Biochemist: The target is a DUF4936 domain-containing protein from unclassified Betaproteobacteria.

Target sequence: MNYYVYYKLDPQAVLVARSRINELFEKIQQQFGVQGRWMRRRDDPTTYMEVYEGVKDETAFEAVMATEGPAVAPNRRLERFVSA

Starting nanobody, numbered sequentially along the chain: DVQLVESGGGSVQAGGSLRLSCAASGKIFGIDVMGWFRQAPGKEREGVAAGLANGDIKYYADSVKGRFTVSLDNAENTVYLQMNSLKPEDTALYYCAALVLYRDRNGDPIEEVYWGQGTQVTVSS

The two are predicted to dock like this:
């Protein structure tokens, strides 16, 4: 399963979130073997996206996202994608 | 490497003004975000004001809106905090932070947040 998680961060929140996203990516890599990527929307620089591709244990991954994700950002939107 | 140095702190009476500066130095390809945090004795560190380097988007804590102004000088890698109508509750150690872009020895892009050592602001009643 491929996961795309997006939210808005103001500049103050970005300065806090940088270290927290690094910690989250380490946890996801350790538990699921997936390297996260953190991206900012080019045309709206308040919108950020986490990208996680090739996740096998969906139930465990979604539980970790629900528990650990809020440390990075509130009001998270999670989308699931498969190959077309 | 990258260093952030704050200046402009000091003591003022309530209703006074101060201007803080923070300059980033080192091998920097760019700065994406700069901002200010503060910590009063016995309290947790809180965000004060921040902005994107291009100046388009700024954040202010509710407690400082209308009194404080953040501004960035990209040519000097410097952020300023103009503090007006100061109150005793603004007394704190003020830190700057910056999201800095640079490249490591392999040419790989790196983004890191750097913190200054802080500058003391004291507002007496």

All structures and binding effects here are computed predictions, not experimental measurements.

For the first step, is the binder mutation G35K predicted to leave binding unchanged?

Structural biologist: No, predicted binding drops sharply, so the starting design remains the parent sequence. Gly35 in CDR1 only grazes target Leu15, and with lysine there is no reliable binding pose. A long, charged side chain probably finds no room.

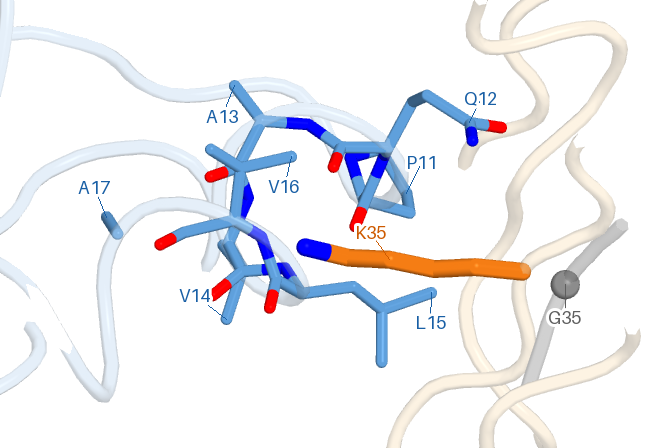
G35K laid onto the parent's pose near target Pro11 through Ala17, with the old side chain gray, the new one orange and target residues blue. In every panel, a dashed line is a polar contact in that particular model; the text counts only contacts that most of the models share.

Biochemist: Does G51D weaken or strengthen the modelled association?

Structural biologist: It weakens it and is dropped. Glycine and aspartate at this CDR2 position both just brush target Pro11, so the contacts don't explain the loss.

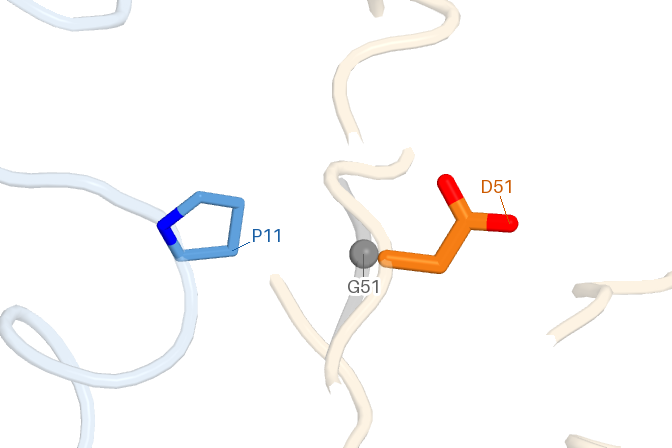
G51D beside target Pro11.

Biochemist: True or false: G51Y/A98V would boost predicted affinity.

Structural biologist: False; it falls steeply, and the parent stays. Gly51 and CDR3's Ala98 lie lightly against target Pro11 and Leu15, respectively, and the variant has no dependable pose. Added bulk may be responsible, at either site or both.

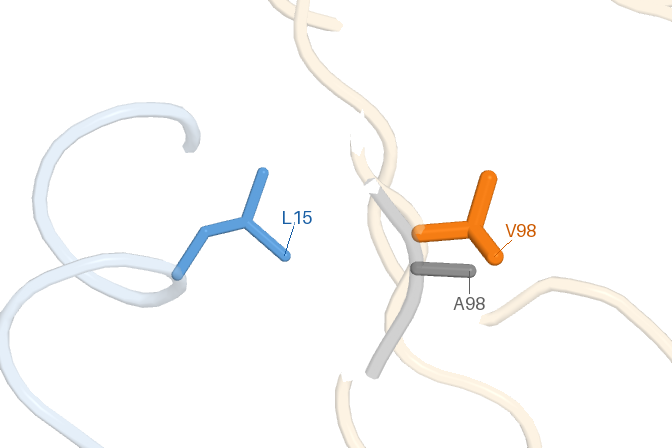
A98V beside target Leu15.

Biochemist: Does Y59R/E111Q leave computed binding unchanged?

Structural biologist: No, it goes far down, and both mutations are discarded. Tyr59 in CDR2 packs against target Asp10 and Gln12, while Glu111 in CDR3 forms a salt bridge with target Arg18. Removing the ring and the charge together leaves no trustworthy pose, so their effects can't be separated.

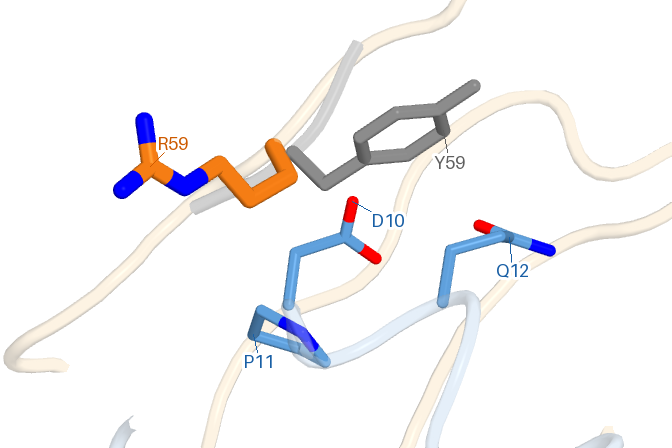
Y59R laid onto the parent's pose near target Asp10, Pro11 and Gln12.

Biochemist: Is D32N/I57V/E111A expected to weaken or strengthen the association?

Structural biologist: To weaken it greatly, so the parent stands. Asp32 in CDR1 pairs with target Arg40, Glu111 with target Arg18, and Ile57 in CDR2 rests on target Pro11 and Thr46. No convincing pose emerges. Losing both acids is a plausible cause, though no mutation is isolated.

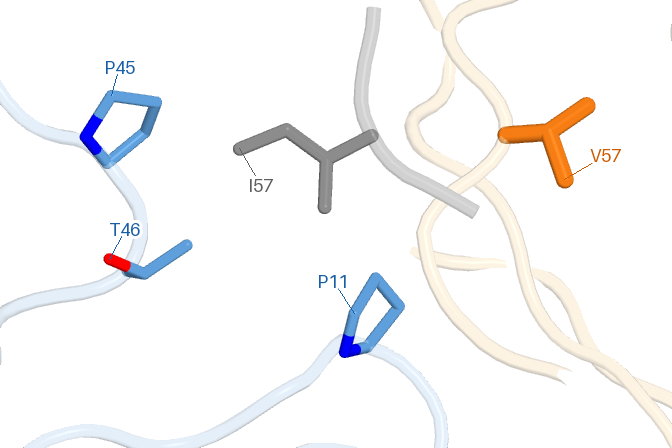
I57V laid onto the parent's pose near target Pro11, Pro45 and Thr46.

Biochemist: True or false: A50T/G51A/E111D would raise modelled affinity.

Structural biologist: False; it goes down, and none is kept. Ala50 in CDR2 packs against target Pro11 and Gln12, with a backbone hydrogen bond to the latter. The pose shifts, leaving Thr50 skimming target Gln12, Leu15 and Val16, and Ala51 without steady contact. Asp111 bridges target Arg18 and Arg40, but the binder loses Asp32's salt bridge and Ile57's packing, which may outweigh that gain.

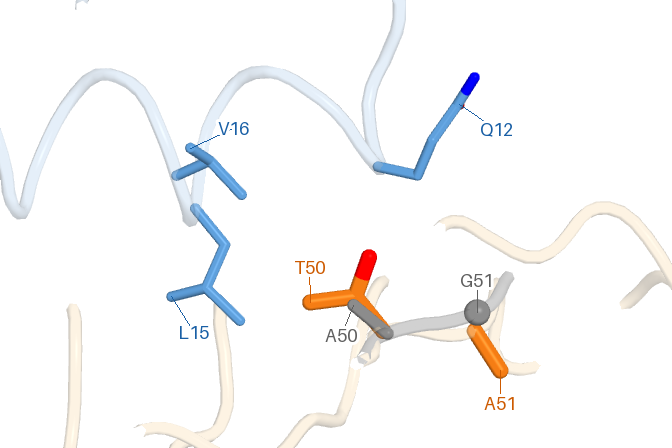
A50T/G51A near target Gln12, Leu15 and Val16, with the old binder laid onto the new pose.

Biochemist: Does D32H leave predicted binding unchanged?

Structural biologist: No, it goes up, and this variant becomes the parent sequence. Asp32's salt bridge to target Arg40 gives way to a histidine that packs against that arginine and hydrogen-bonds to target Tyr48. A polar ring that can do both seems to suit this spot better than a negative charge.

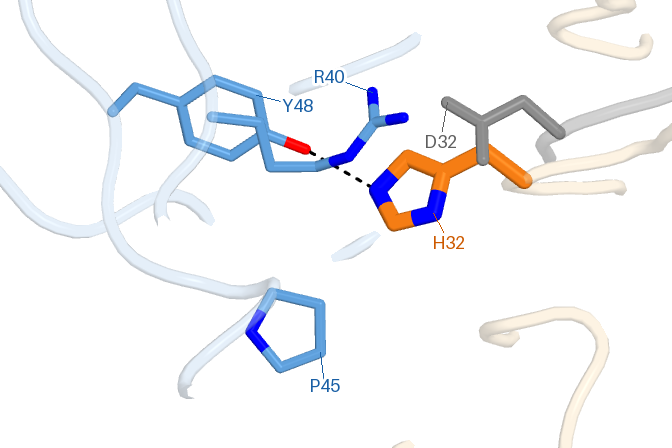
D32H among target Arg40, Pro45 and Tyr48.

Biochemist: Does L99D/E111S weaken or strengthen the computed association?

Structural biologist: It strengthens it, and both join His32 in the parent. Leu99 in CDR3 only packs against target Arg18; aspartate keeps that packing and adds a salt bridge. Glu111, by now only grazing target Arg18 and Arg40, becomes a serine that lies against Arg18 and makes a backbone hydrogen bond to target Asn22. His32 also gains packing on target Tyr48. The acid may be better placed at 99, but the pair shares the credit.

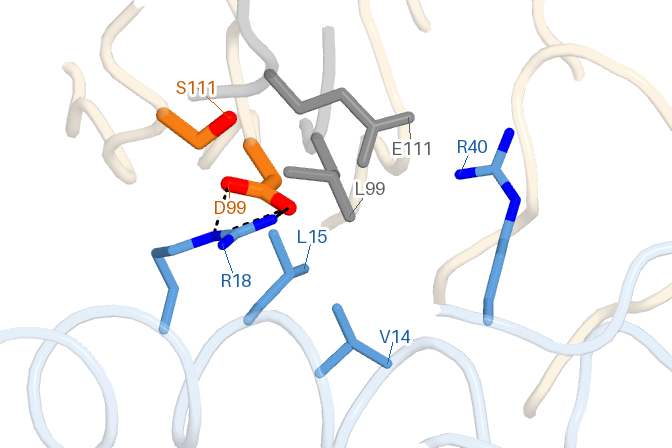
L99D/E111S near target Val14, Leu15, Arg18 and Arg40.

Biochemist: True or false: N106S would boost predicted affinity.

Structural biologist: False; it stays about level, and the parent is retained. Neither residue at this CDR3 position touches the target steadily. Backbone hydrogen bonds from binder Trp36 and Ala50 to target Gln12 appear, without evident benefit.

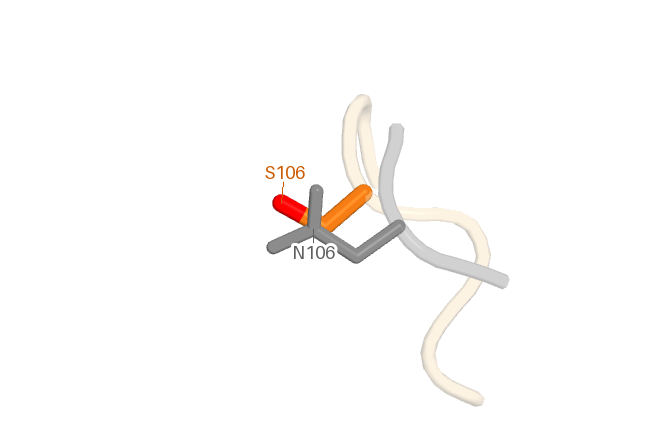
N106S, with no target residue close enough to draw.

Biochemist: Does L52G leave modelled binding unchanged?

Structural biologist: Yes, roughly, so the parent keeps its leucine. Leu52 in CDR2 sits against target Pro11 and Pro45, whereas glycine hardly reaches Pro11. That hydrophobic contact apparently contributes little.

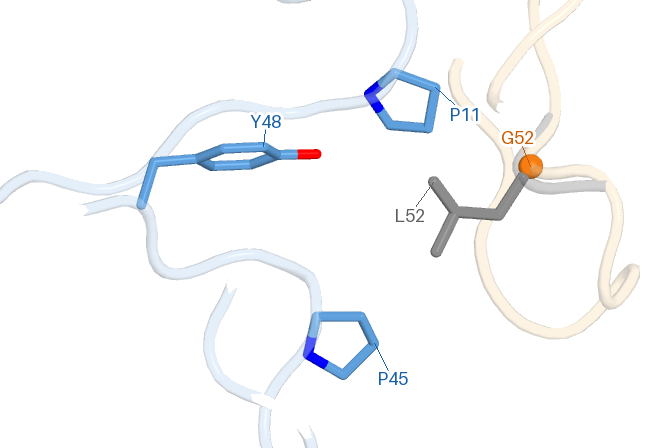
L52G near target Pro11, Pro45 and Tyr48.

Biochemist: Is H32M/V33A/Y59N predicted to weaken or strengthen the association?

Structural biologist: To weaken it, so it is set aside. In the parent, His32 hydrogen-bonds to target Arg40 and Tyr48; methionine merely brushes Arg40. Val33 in CDR1 covers target Pro11, Val14 and Leu15, while alanine reaches only Leu15. Asn59 keeps tyrosine's contacts with target Asp10 and Gln12, hydrogen-bonds to both and adds packing on Pro11. The CDR1 losses probably outweigh those gains.

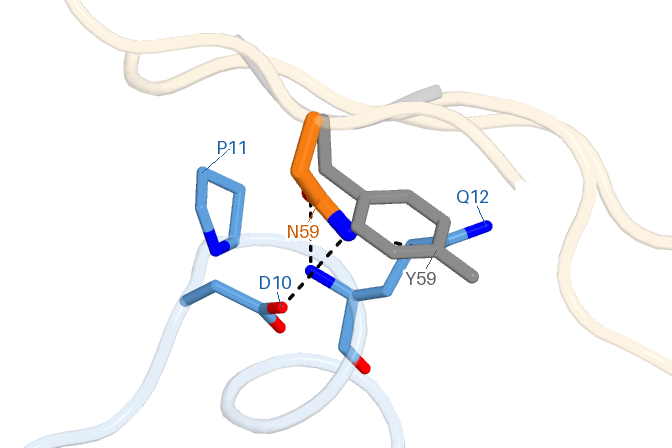
Y59N beside target Asp10, Pro11 and Gln12.

Biochemist: True or false: H32R/D99G would increase computed affinity.

Structural biologist: False; it drops heavily, and the parent stays. Arg32 loses histidine's hydrogen bonds and presses a positive charge against target Arg40. Gly99 gives up the salt bridge and packing with target Arg18, only skimming Leu15. Binder Val33 also loses target Val14, and Ser111 its bond to target Asn22. Repulsion and the missing charge pair could both contribute.

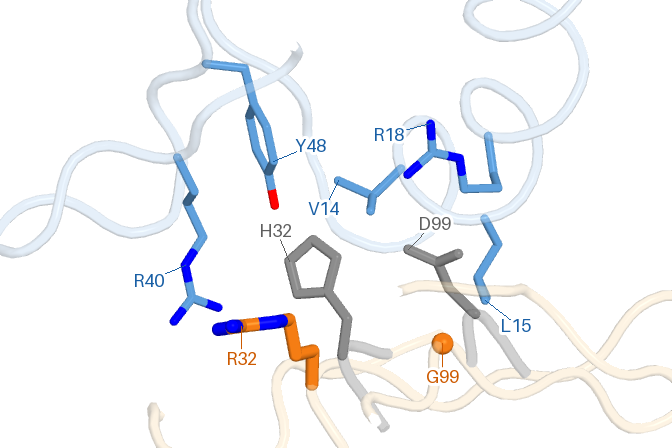
H32R/D99G near target Val14, Leu15, Arg18, Arg40 and Tyr48.

Biochemist: Does D99Y/E112N/V113W leave predicted binding unchanged?

Structural biologist: No, it falls a long way, and all are rejected. In the parent's CDR3, Asp99 pairs with target Arg18, Glu112 lightly touches target Arg18 and Asn22, and Val113 nestles against target Leu15 and Arg18. The variant has no credible pose, perhaps because large aromatic rings crowd the helix while the salt bridge disappears.

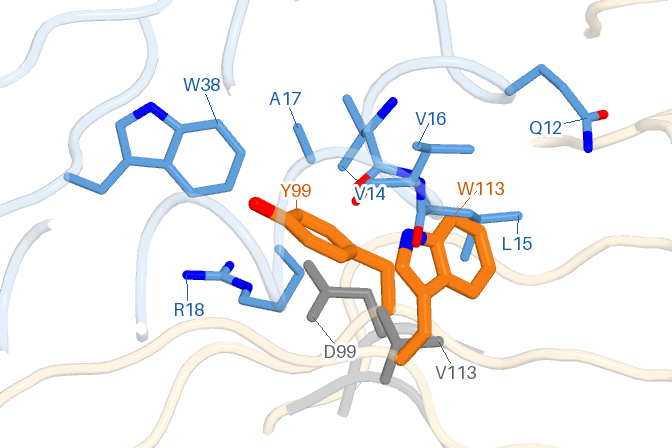
V113W and D99Y laid onto the parent's pose near target Val14, Leu15, Arg18 and Trp38.

Biochemist: Does E112Q weaken or strengthen the modelled association?

Structural biologist: Neither appreciably, and it isn't carried forward. Glutamine grazes target Arg18 and Asn22 just as glutamate does, and binder Trp36 gains a backbone hydrogen bond to target Gln12. This peripheral charge seems dispensable.

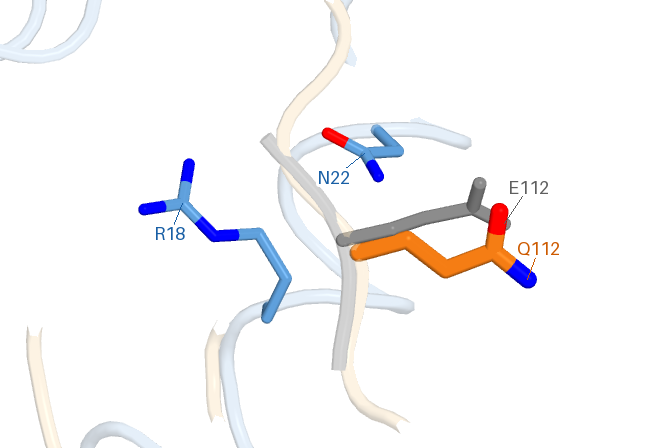
E112Q beside target Arg18 and Asn22.

Biochemist: True or false: G35V would boost expected affinity.

Structural biologist: False; it plunges, so glycine stays. Its light touch on target Leu15 is replaced by no reliable pose at all. Since hydrophobic valine fares as poorly as lysine, the likelier problem is space rather than charge.

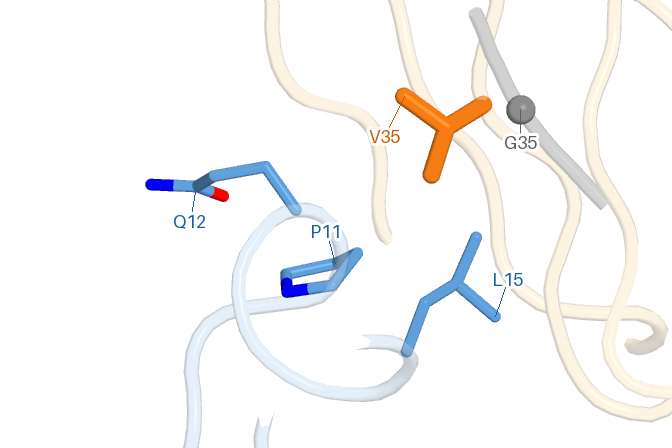
G35V near target Pro11, Gln12 and Leu15.

Biochemist: Does A98I leave computed binding unchanged?

Structural biologist: No, it declines sharply, and the parent holds. Isoleucine, like alanine, scarcely meets target Leu15. But binder Asp99 and Ser111 stop packing against target Arg18, and Ser111 trades its backbone bond to target Asn22 for a hydrogen bond to Arg18. The extra bulk may displace CDR3, which would also fit the variant containing Val98.

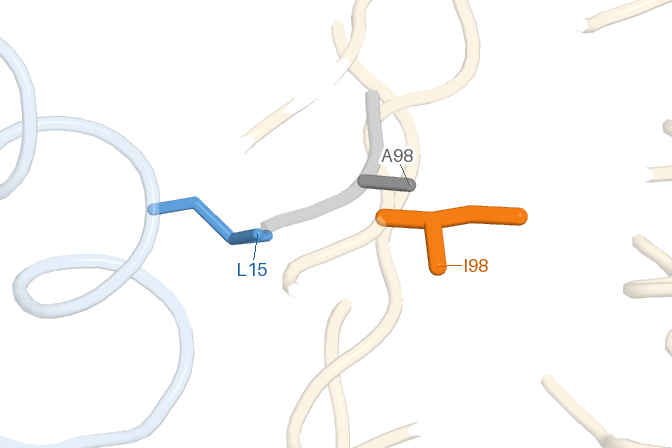
A98I beside target Leu15.

Biochemist: Does A53V/I57V/S111K weaken or strengthen the predicted association?

Structural biologist: It strengthens it, giving a new parent sequence. Position 53 in CDR2 makes no steady contact before or after. Val57 keeps isoleucine's packing against target Pro11 and Thr46 but loses Pro45. Lys111 retains serine's packing on target Arg18 and backbone bond to Asn22, while bringing a like charge near Arg18. These contacts don't explain the gain, and no single mutation can be credited.

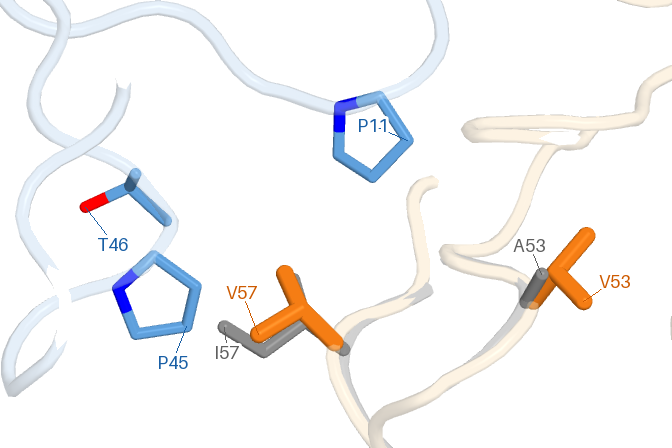
I57V and A53V near target Pro11, Pro45 and Thr46.

Biochemist: Which design is best overall?

Structural biologist: That last one, carrying D32H/A53V/I57V/L99D/E111K relative to the start. It is predicted to bind far better than the starting design, with a confidently modelled interface.

Final sequence: DVQLVESGGGSVQAGGSLRLSCAASGKIFGIHVMGWFRQAPGKEREGVAAGLVNGDVKYYADSVKGRFTVSLDNAENTVYLQMNSLKPEDTALYYCAADVLYRDRNGDPIKEVYWGQGTQVTVSS

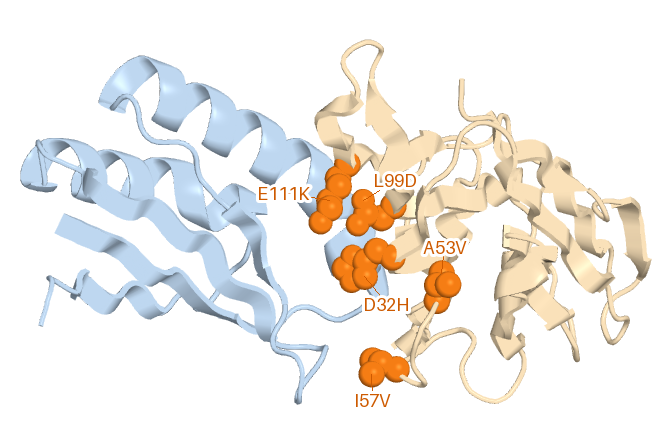
The whole final complex, with the target pale blue, the binder pale orange and side chains that differ from the start as orange spheres.

Biochemist: What does this target want from a binder?

Structural biologist: The predictions favor compact hydrophobic cover over the target's Pro11 to Arg18 stretch, supplied by binder Val33, framework Phe37, Ala50, Ala97 and Val113. Binder Tyr59 lies against target Asp10 and Gln12, and valine or isoleucine at 57 against target Pro11 and Thr46.

At the target's arginines, they favor a hydrogen-bonding histidine at binder position 32, facing Arg40 and Tyr48, and an aspartate at 99, facing Arg18. Binder position 111 needs no acid in that setting: serine and lysine both pack against target Arg18 and bond to Asn22 through the backbone. Binder positions 52, 106 and 112 tolerate the mutations tried.

The predictions argue against enlarging binder Gly35, Gly51 or Ala98, even though they hardly touch the target. Judging only from combined mutations, it also seems best to avoid arginine at 32, losing the acid at 99, and large aromatics at 99 and 113.